Side-chain variants of a minibinder against ribosomal protein bL21

A binder at this site on bL21, a protein of the bacterial large ribosomal subunit, has to match two kinds of chemistry. The target's strands present mostly nonpolar side chains, mixed with glutamines, while the neighbouring loops carry both acidic and basic groups. The binder is an 86-residue helical miniprotein that meets this surface with its second and third helices.

Target sequence: MKQAVIKIGGSQLLVEEGKLYTIDRIQGRKDEKIKIDQVLAFISADEVKIGKPVLKGISLEGVVVDQIQGEKKMIYKYRAKSRYRRKSGYRSLKTKIKINKIQEE

Starting binder sequence: SEAEELMAQIEAALEEHRALIEQMDPETKRPGRKIRRAYLRAYEDLRARYRAGEDVVVQLRILLALGGIAKKELERMLAESRRRAQ

This is the structural model for those sequences.
């Protein structure tokens, strides 16, 4: 099974062929091909390559699966002189991607 | 230095890999040793680059993280090896 360490849209993660990942939001509609910013490492059954600082000759194919919201997080606002406490929530924007293929060129 | 500290941690991980592999049955040892050899070769390359004066701290951090992932795979293989021996 082939794996790579990649940078995509401000995220850095280890990915494996055929797997899904949830990352910080990137642009793209469902089924649109993803753009990989950098490949930092490549792993196969009997080889590990580390880039200098990036690795050339490795191609990845992947697609956007969905644009979703992450887990709700609560933010508390507090003032020292006031008993008033305000609770607010927000959801970070995430993108689900699928890595279809990783190969040496 | 940070590079030397990372290198010491990678060397400790290589020893952990070796210890796990030694507990496996012969059929599992072979693929386990391939995993360790690939990690070791990458480390030897980074060590040589460090000694030649290259800044490899980022690359050593990546390799250390991969060593942890390799350890988890070797642990899974050892558990499978032990079930077959029962």
């Amino acid at each position: 099974m082939k794996q790579a360490v990649i940078k995509i849209g401000g995220s850095q993660l280890l990915v494996e062929e055929g797997k899904l990942y949830t990352i910080d939001r990137i642009q793209g509609r469902k089924d649109e091909k993803i753009k990989i910013d950098q490949v930092l490492a490549f792993i196969s059954a009997d080889e590990v390559k580390i880039g200098k600082p990036v690795l050339k000759g490795i191609s990845l194919e992947g697609v956007v699966v969905d644009q979703i919201q992450g887990e709700k997080k609560m933010i508390y606002k507090y003032r020292a002189k006031s008993r008033y406490r305000r609770k607010s929530g927000y959801r970070s924007l995430k993108t689900k991607i699928k890595i279809n293929k990783i190969q040496e060129e | 230095s940070e590079a030397e500290e990372l290198m010491a941690q990678i060397e400790a991980a290589l020893e952990e890999h070796r210890a796990l592999i030694e507990q496996m049955d012969p059929e599992t040892k072979r693929p386990g040793r391939k995993i360790r050899r690939a990690y070791l070769r990458a480390y030897e390359d980074l060590r040589a680059r460090y000694r030649a004066g290259e800044d490899v701290v980022v690359q050593l951090r990546i390799l250390l993280a991969l060593g942890g992932i390799a350890k988890k795979e070797l642990e899974r293989m050892l558990a499978e090896s032990r079930r077959r021996a029962q």

Every structure and binding outcome here comes from prediction, and none has been measured. Each round makes one mutation in the binder and compares the variant with the best design so far.

Round 1 makes I62G in helix 3, where the isoleucine rests against target L40. Predicted affinity is far lower, and the starting design is retained. The variant cannot be placed reliably on the target. Glycine has no side chain to cover L40 and also favors helices poorly, so both lost packing and a looser helix may contribute.

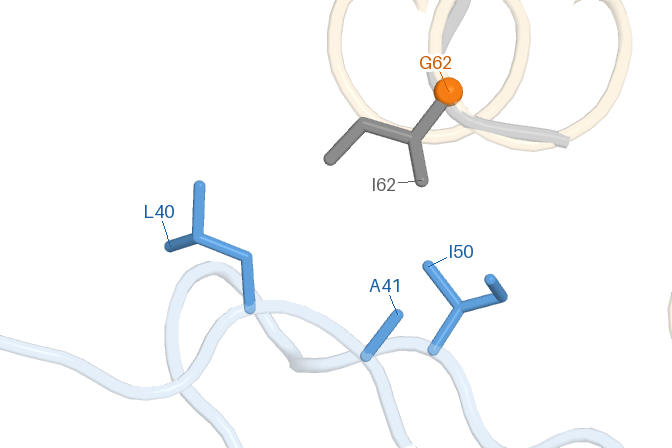
I62G laid onto the earlier design's pose, with the old side chain in gray, the new residue in orange, and target L40, A41 and I50 in blue. In every panel, a dashed line is a polar contact in that particular model; some don't hold up in repeat predictions, and the text doesn't count them.

In round 2, I69V shortens a helix 3 side chain that contacts target L14. The mutation is predicted to improve binding and is carried forward. Valine still reaches L14, so the contacts do not explain the gain, although a side chain smaller by one carbon may let the helix sit more comfortably on the strands.

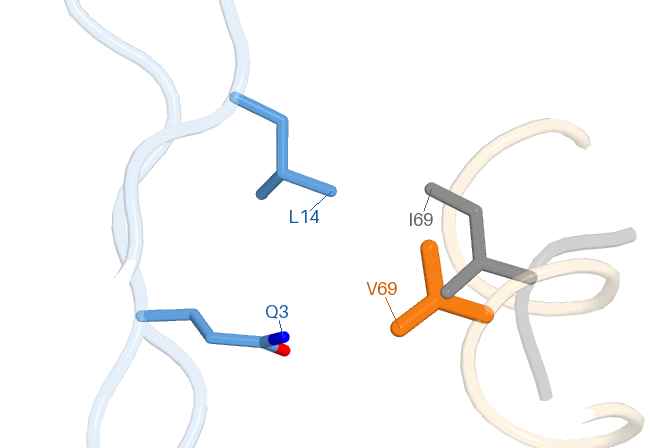
I69V, shown with target Q3 and L14.

Round 3 turns to helix 2 with A38Y, replacing an alanine that lies against D46 and E47 in a target loop. This is predicted to destabilize the complex severely, and alanine stays. No dependable bound arrangement emerges. A plausible cause is that the long, rigid aromatic side chain cannot be accommodated so close to the loop.

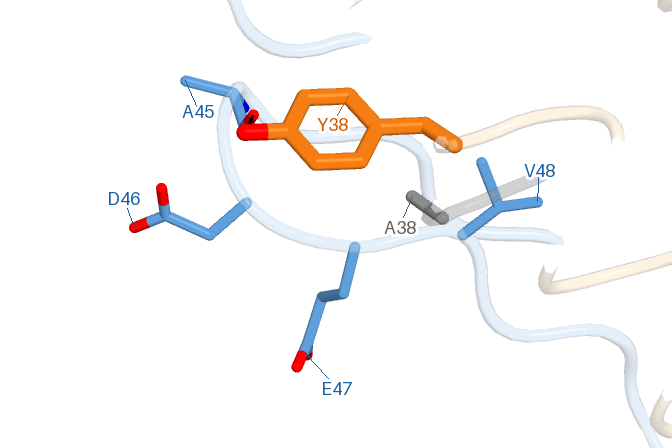
A38Y beside target A45, D46, E47 and V48.

Binder A42, one turn along the same helix, touches target V48 and becomes methionine in round 4. A42M has much lower predicted affinity and is set aside. Its position on the target is uncertain. The alanine methyl group probably occupies a close approach between helix and strand, where a longer side chain would force the two apart.

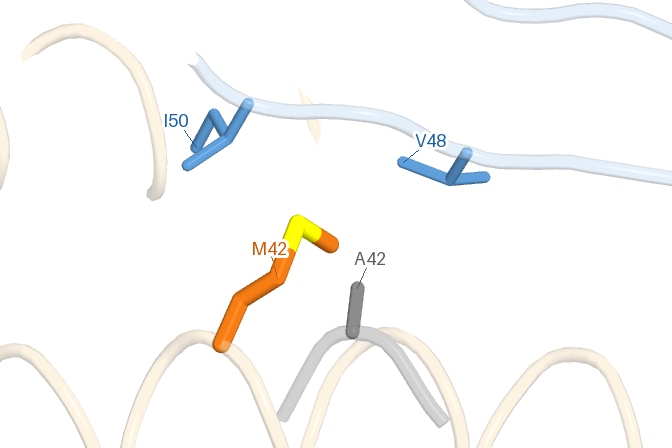
A42M with target V48 and I50.

Round 5 reverses a charge on helix 2 with K34E, at a lysine that only grazes target A45. The change is predicted to impair binding greatly, so lysine is kept. Glutamate makes the same marginal contact, which leaves packing an unlikely explanation. Target D46 and E47 follow A45 in the loop, and an attraction to these acidic residues may have turned into repulsion.

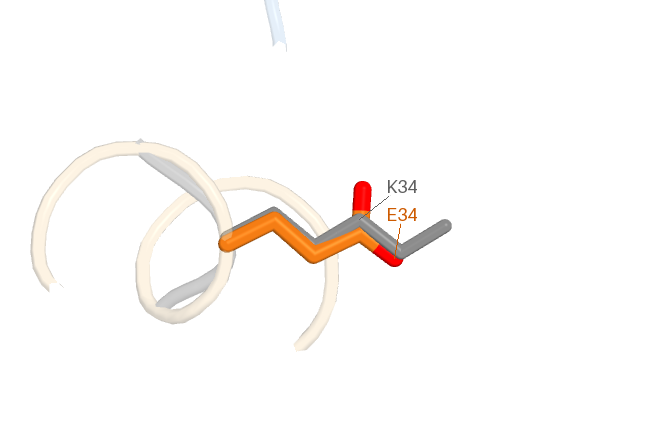
K34E, with no target residue near enough to be drawn.

In round 6, V58E replaces a helix 3 valine that has no consistent contact with the target. Predicted affinity is higher, and the best design so far becomes V58E+I69V. The glutamate brushes target Q12. Elsewhere, binder L46 now meets target I50, and binder R49 forms a hydrogen bond to the backbone of target G51. Since the direct contact is so light, the benefit may come from a small shift in how the helices sit.

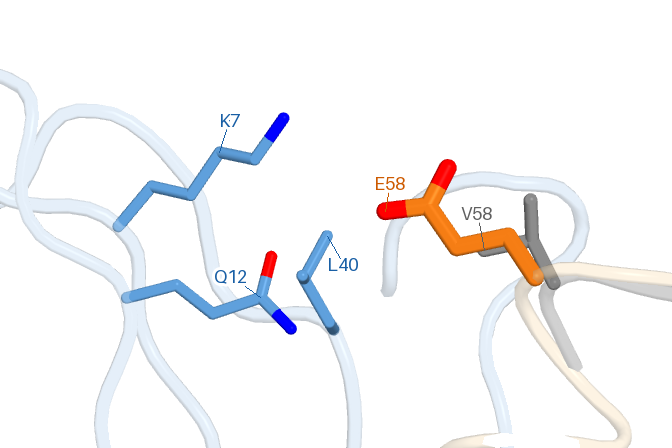
V58E near target K7, Q12 and L40.

Round 7 tests L66Y on helix 3, where the leucine now contacts target L14 and I43. Predicted binding is essentially unchanged, and leucine remains. Tyrosine keeps I43 and trades L14 for target V48, while binder I62 gains target V5 and binder L46 loses target I50. The ring appears to redistribute the nonpolar packing without a net benefit.

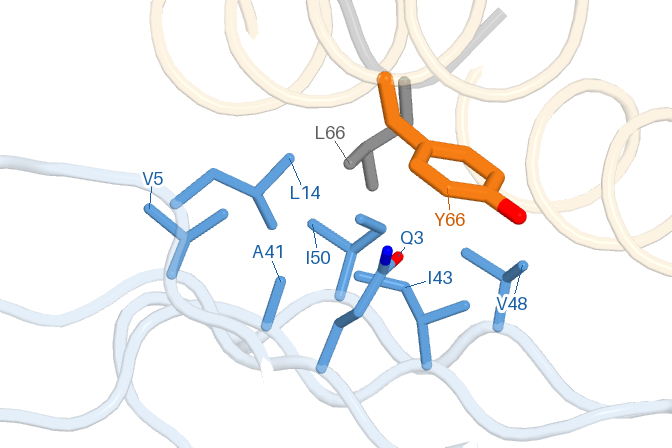
L66Y among target Q3, V5, L14, A41, I43, V48 and I50.

The mutation in round 8 is L46F, at a helix 2 leucine that leans on target I50. It is predicted to destabilize the complex and is not adopted. Phenylalanine reaches both I50 and K52 of the target. Binder K34 gains packing and a salt bridge with target D46, and binder I35 settles against target A45. However, binder R49 loses its hydrogen bond to target G51, and binder L66 leaves target L14. The larger ring may tilt the binder toward the acidic loop at the expense of its fit elsewhere.

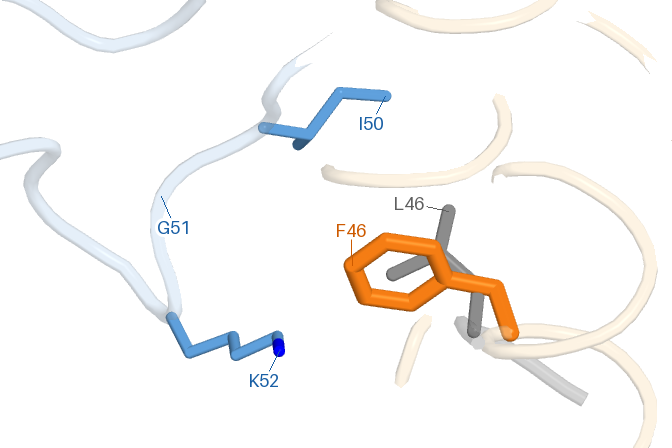
L46F alongside target I50, G51 and K52.

Round 9 makes I62E, exchanging the isoleucine over target L40 for an acidic residue. Predicted affinity falls sharply, and the best design so far stands. The model finds no convincing placement for this variant. A carboxylate is costly to bury against nonpolar side chains, so glutamate, like glycine, probably fails to give this patch suitable cover.

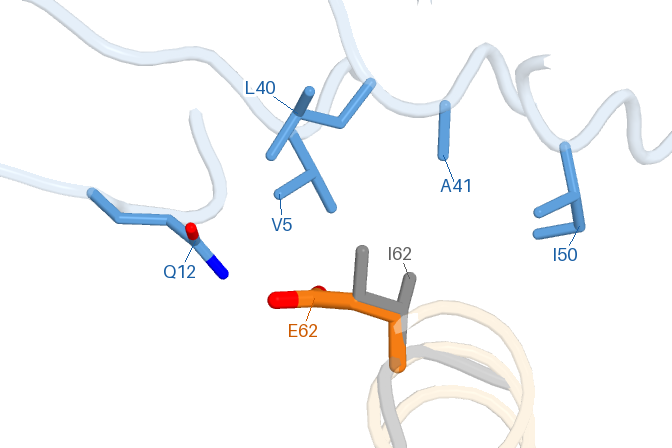
I62E superimposed on the earlier design's pose, with target V5, Q12, L40, A41 and I50.

In round 10, I62T replaces the same isoleucine at target L40. The predicted stability of the complex is about the same, and isoleucine is retained. Threonine contacts target V5 instead. Binder I35 gains target A45 and binder V69 gains target Q3 and I43, while binder L46, R49 and L66 lose their respective contacts with target I50, G51 and L14. Threonine is uncharged and branched at the beta carbon, as isoleucine is, which may explain why it is tolerated where glycine and glutamate are not.

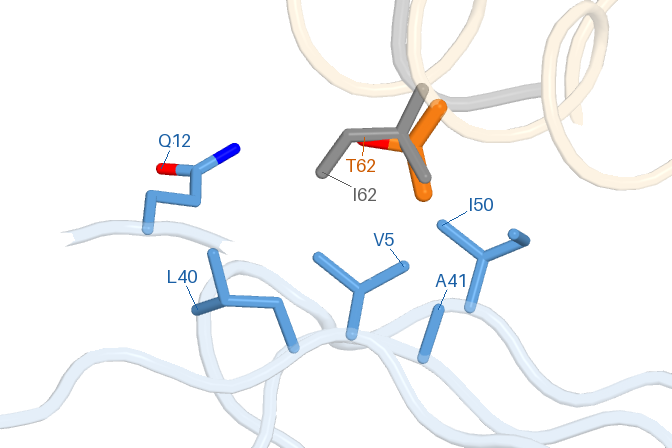
I62T with target V5, Q12, L40, A41 and I50.

Round 11 introduces A42I at the alanine facing target V48. It is predicted to impair binding severely and is dropped. As with methionine, no reliable complex is obtained. Both a flexible and a branched hydrophobic residue fare badly here, which points to a lack of room.

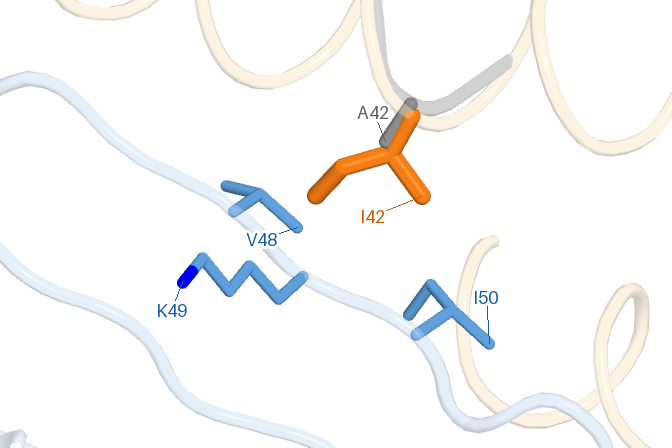
A42I laid onto the earlier design's pose, next to target V48, K49 and I50.

In round 12, E58A removes the carboxylate that lightly touches target Q12. Predicted affinity holds roughly level, and glutamate stays. Alanine makes no persistent target contact. This suggests that the gain in round 6 owes more to removing valine than to adding a charge.

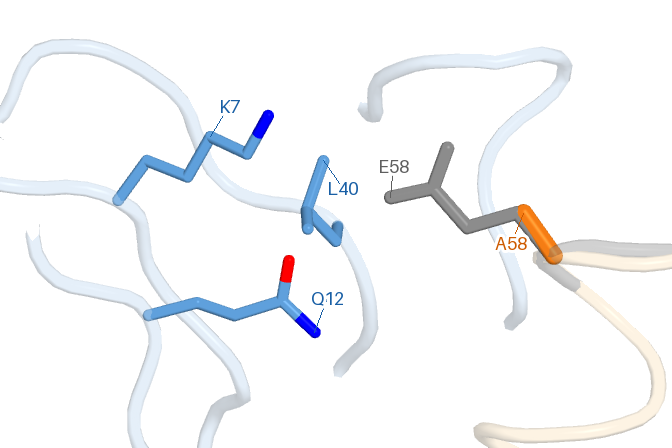
E58A, shown with target K7, Q12 and L40.

Round 13 makes E58D, which keeps the charge but shortens the side chain beside target Q12. There is no appreciable change in predicted binding, and the mutation is not taken up. Aspartate has no lasting contact with the target, and binder L46 loses target I50. With glutamate, alanine and aspartate all comparable, the Q12 contact seems dispensable, and the contacts leave it unclear why valine is less favorable.

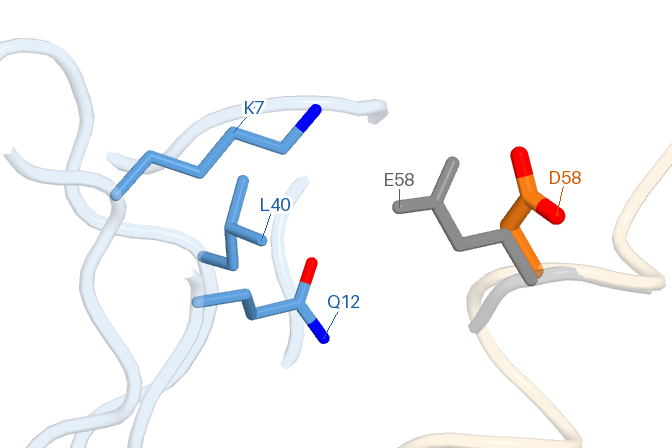
E58D in the vicinity of target K7, Q12 and L40.

The adjacent binder residue, Q59, lies against target I50 and is changed in round 14 by Q59D. The variant has far lower predicted affinity, so glutamine is kept. No well-defined binding mode is found. Aspartate is shorter and charged, and it probably covers I50 less well while bringing a carboxylate close to a nonpolar surface.

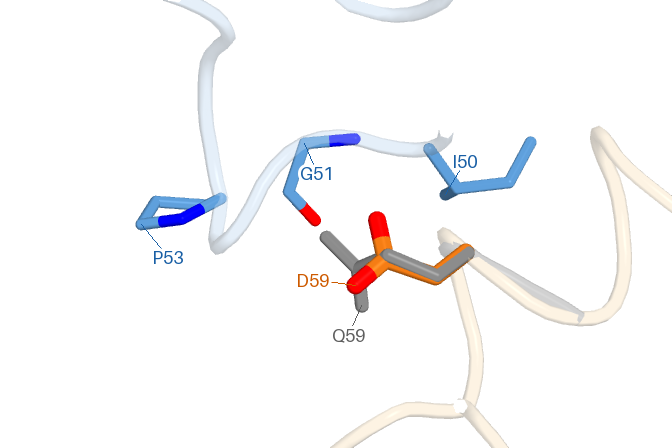
Q59D placed on the earlier design's pose, with target I50, G51 and P53.

Round 15 applies L66W to the leucine that contacts target L14 and I43. The mutation is predicted to destabilize the complex greatly and is discarded. Tryptophan nevertheless packs against target I43 and V48 and forms a hydrogen bond to target Q3, and binder I62 gains target V5. These contacts do not account for the loss. Because tyrosine is tolerated with similar packing, the bulkier double ring may exceed what the position can hold without strain.

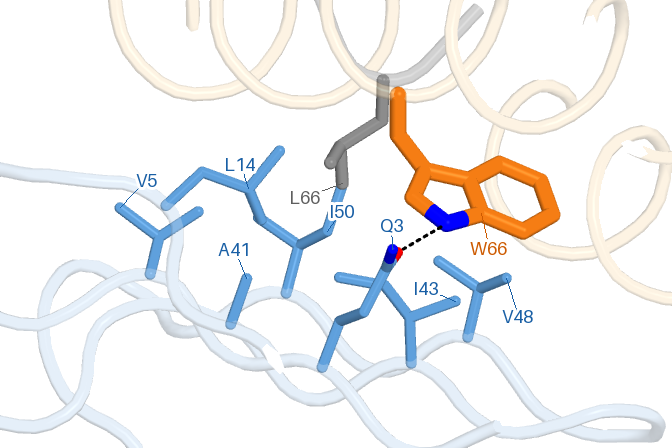
L66W among target Q3, V5, L14, A41, I43, V48 and I50.

In round 16, A38L enlarges the alanine next to target D46 and E47. The effect on predicted binding is neutral, and alanine remains. Leucine touches the same residues, and binder K34 gains a salt bridge with target D46. Position 38 can evidently take more than a methyl group, so the trouble with tyrosine probably lies in its greater length or rigid ring.

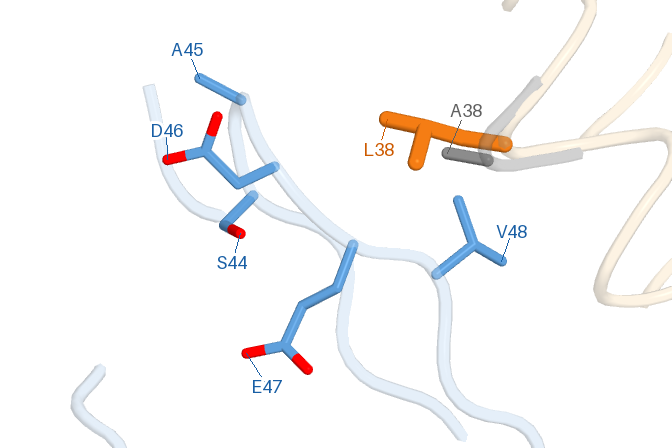
A38L beside target S44, A45, D46, E47 and V48.

Round 17 makes I35L on helix 2, where the isoleucine has only a glancing contact with target A45. The swap is predicted to stabilize the complex and joins the best design so far. Leucine packs against A45, binder K34 and Y39 gain contacts with target D46 and V48 respectively, and binder E58 forms a hydrogen bond to target Q12. In exchange, binder A38, L46 and R49 lose their respective contacts with target D46, I50 and G51. The two side chains are isomers, so shape is the likely cause: branching farther from the backbone may suit both the target loop and the binder helix.

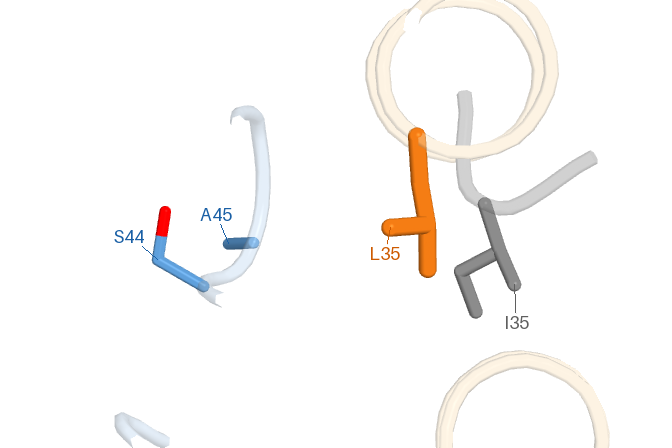
I35L with target S44 and A45.

In round 18, Q59Y puts an aromatic ring in place of the glutamine on target I50. Predicted affinity is about the same, and glutamine is retained. Tyrosine spreads over target I50, G51 and P53 and forms a hydrogen bond to the P53 backbone. Binder L46 regains target I50, while binder R49 recovers its hydrogen bond to target G51 and no longer holds its charge close to that of target K52. The added contacts bring no clear advantage, and covering I50 with an uncharged side chain may be what matters most.

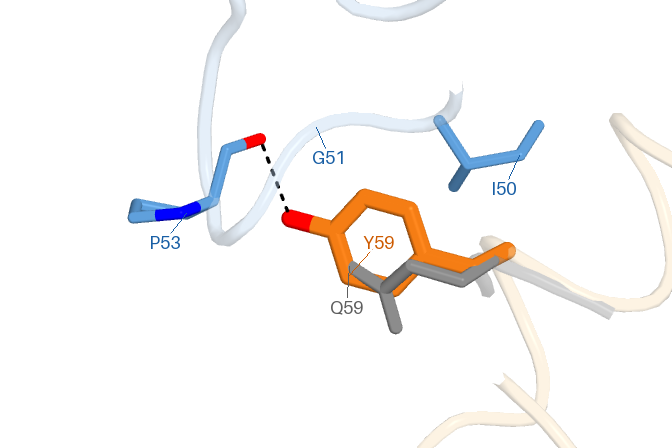
Q59Y alongside target I50, G51 and P53.

The best design overall is I35L+V58E+I69V. Its predicted affinity is far higher than that of the starting design, and its interface is modelled with confidence.

Final binder sequence: SEAEELMAQIEAALEEHRALIEQMDPETKRPGRKLRRAYLRAYEDLRARYRAGEDVVEQLRILLALGGVAKKELERMLAESRRRAQ

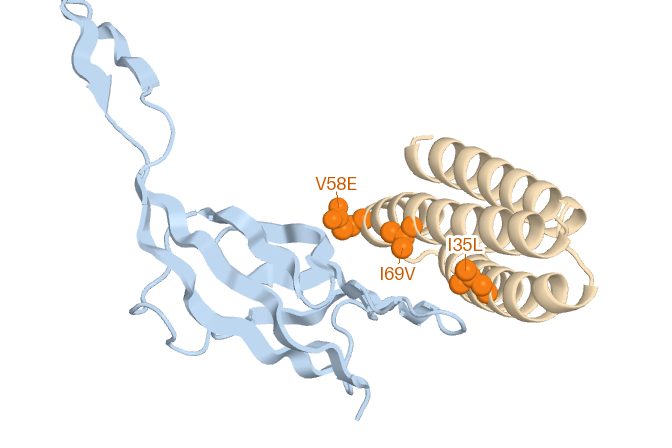
The whole final complex, with the target in pale blue, the binder in pale orange, and the side chains changed by I35L+V58E+I69V as orange spheres.

The predictions favor a binder that covers the target's strands with uncharged side chains of well-matched size. On helix 3, binder I62 covers target V5 and L40, binder Q59 and L63 cover target I50, binder L66 meets target I43, and binder V69 meets target Q3 and I43. Position 62 accepts isoleucine or threonine, position 59 glutamine or tyrosine, and position 66 leucine or tyrosine, while valine is preferred to isoleucine at 69. At the more peripheral position 58, glutamate is favored over valine, and alanine or aspartate serves about as well.

On helix 2, binder A38, Y39 and A42 gather around target V48, and binder R49 lies against target K52. The predictions favor alanine at binder position 42, alanine or leucine at 38, leucine at 35 against target A45, and lysine at 34 beside the acidic loop. They argue against acidic residues at binder positions 34, 59 and 62, glycine at 62, and excess bulk in the form of tyrosine at 38, methionine or isoleucine at 42, phenylalanine at 46 or tryptophan at 66, even where the larger side chain adds contacts.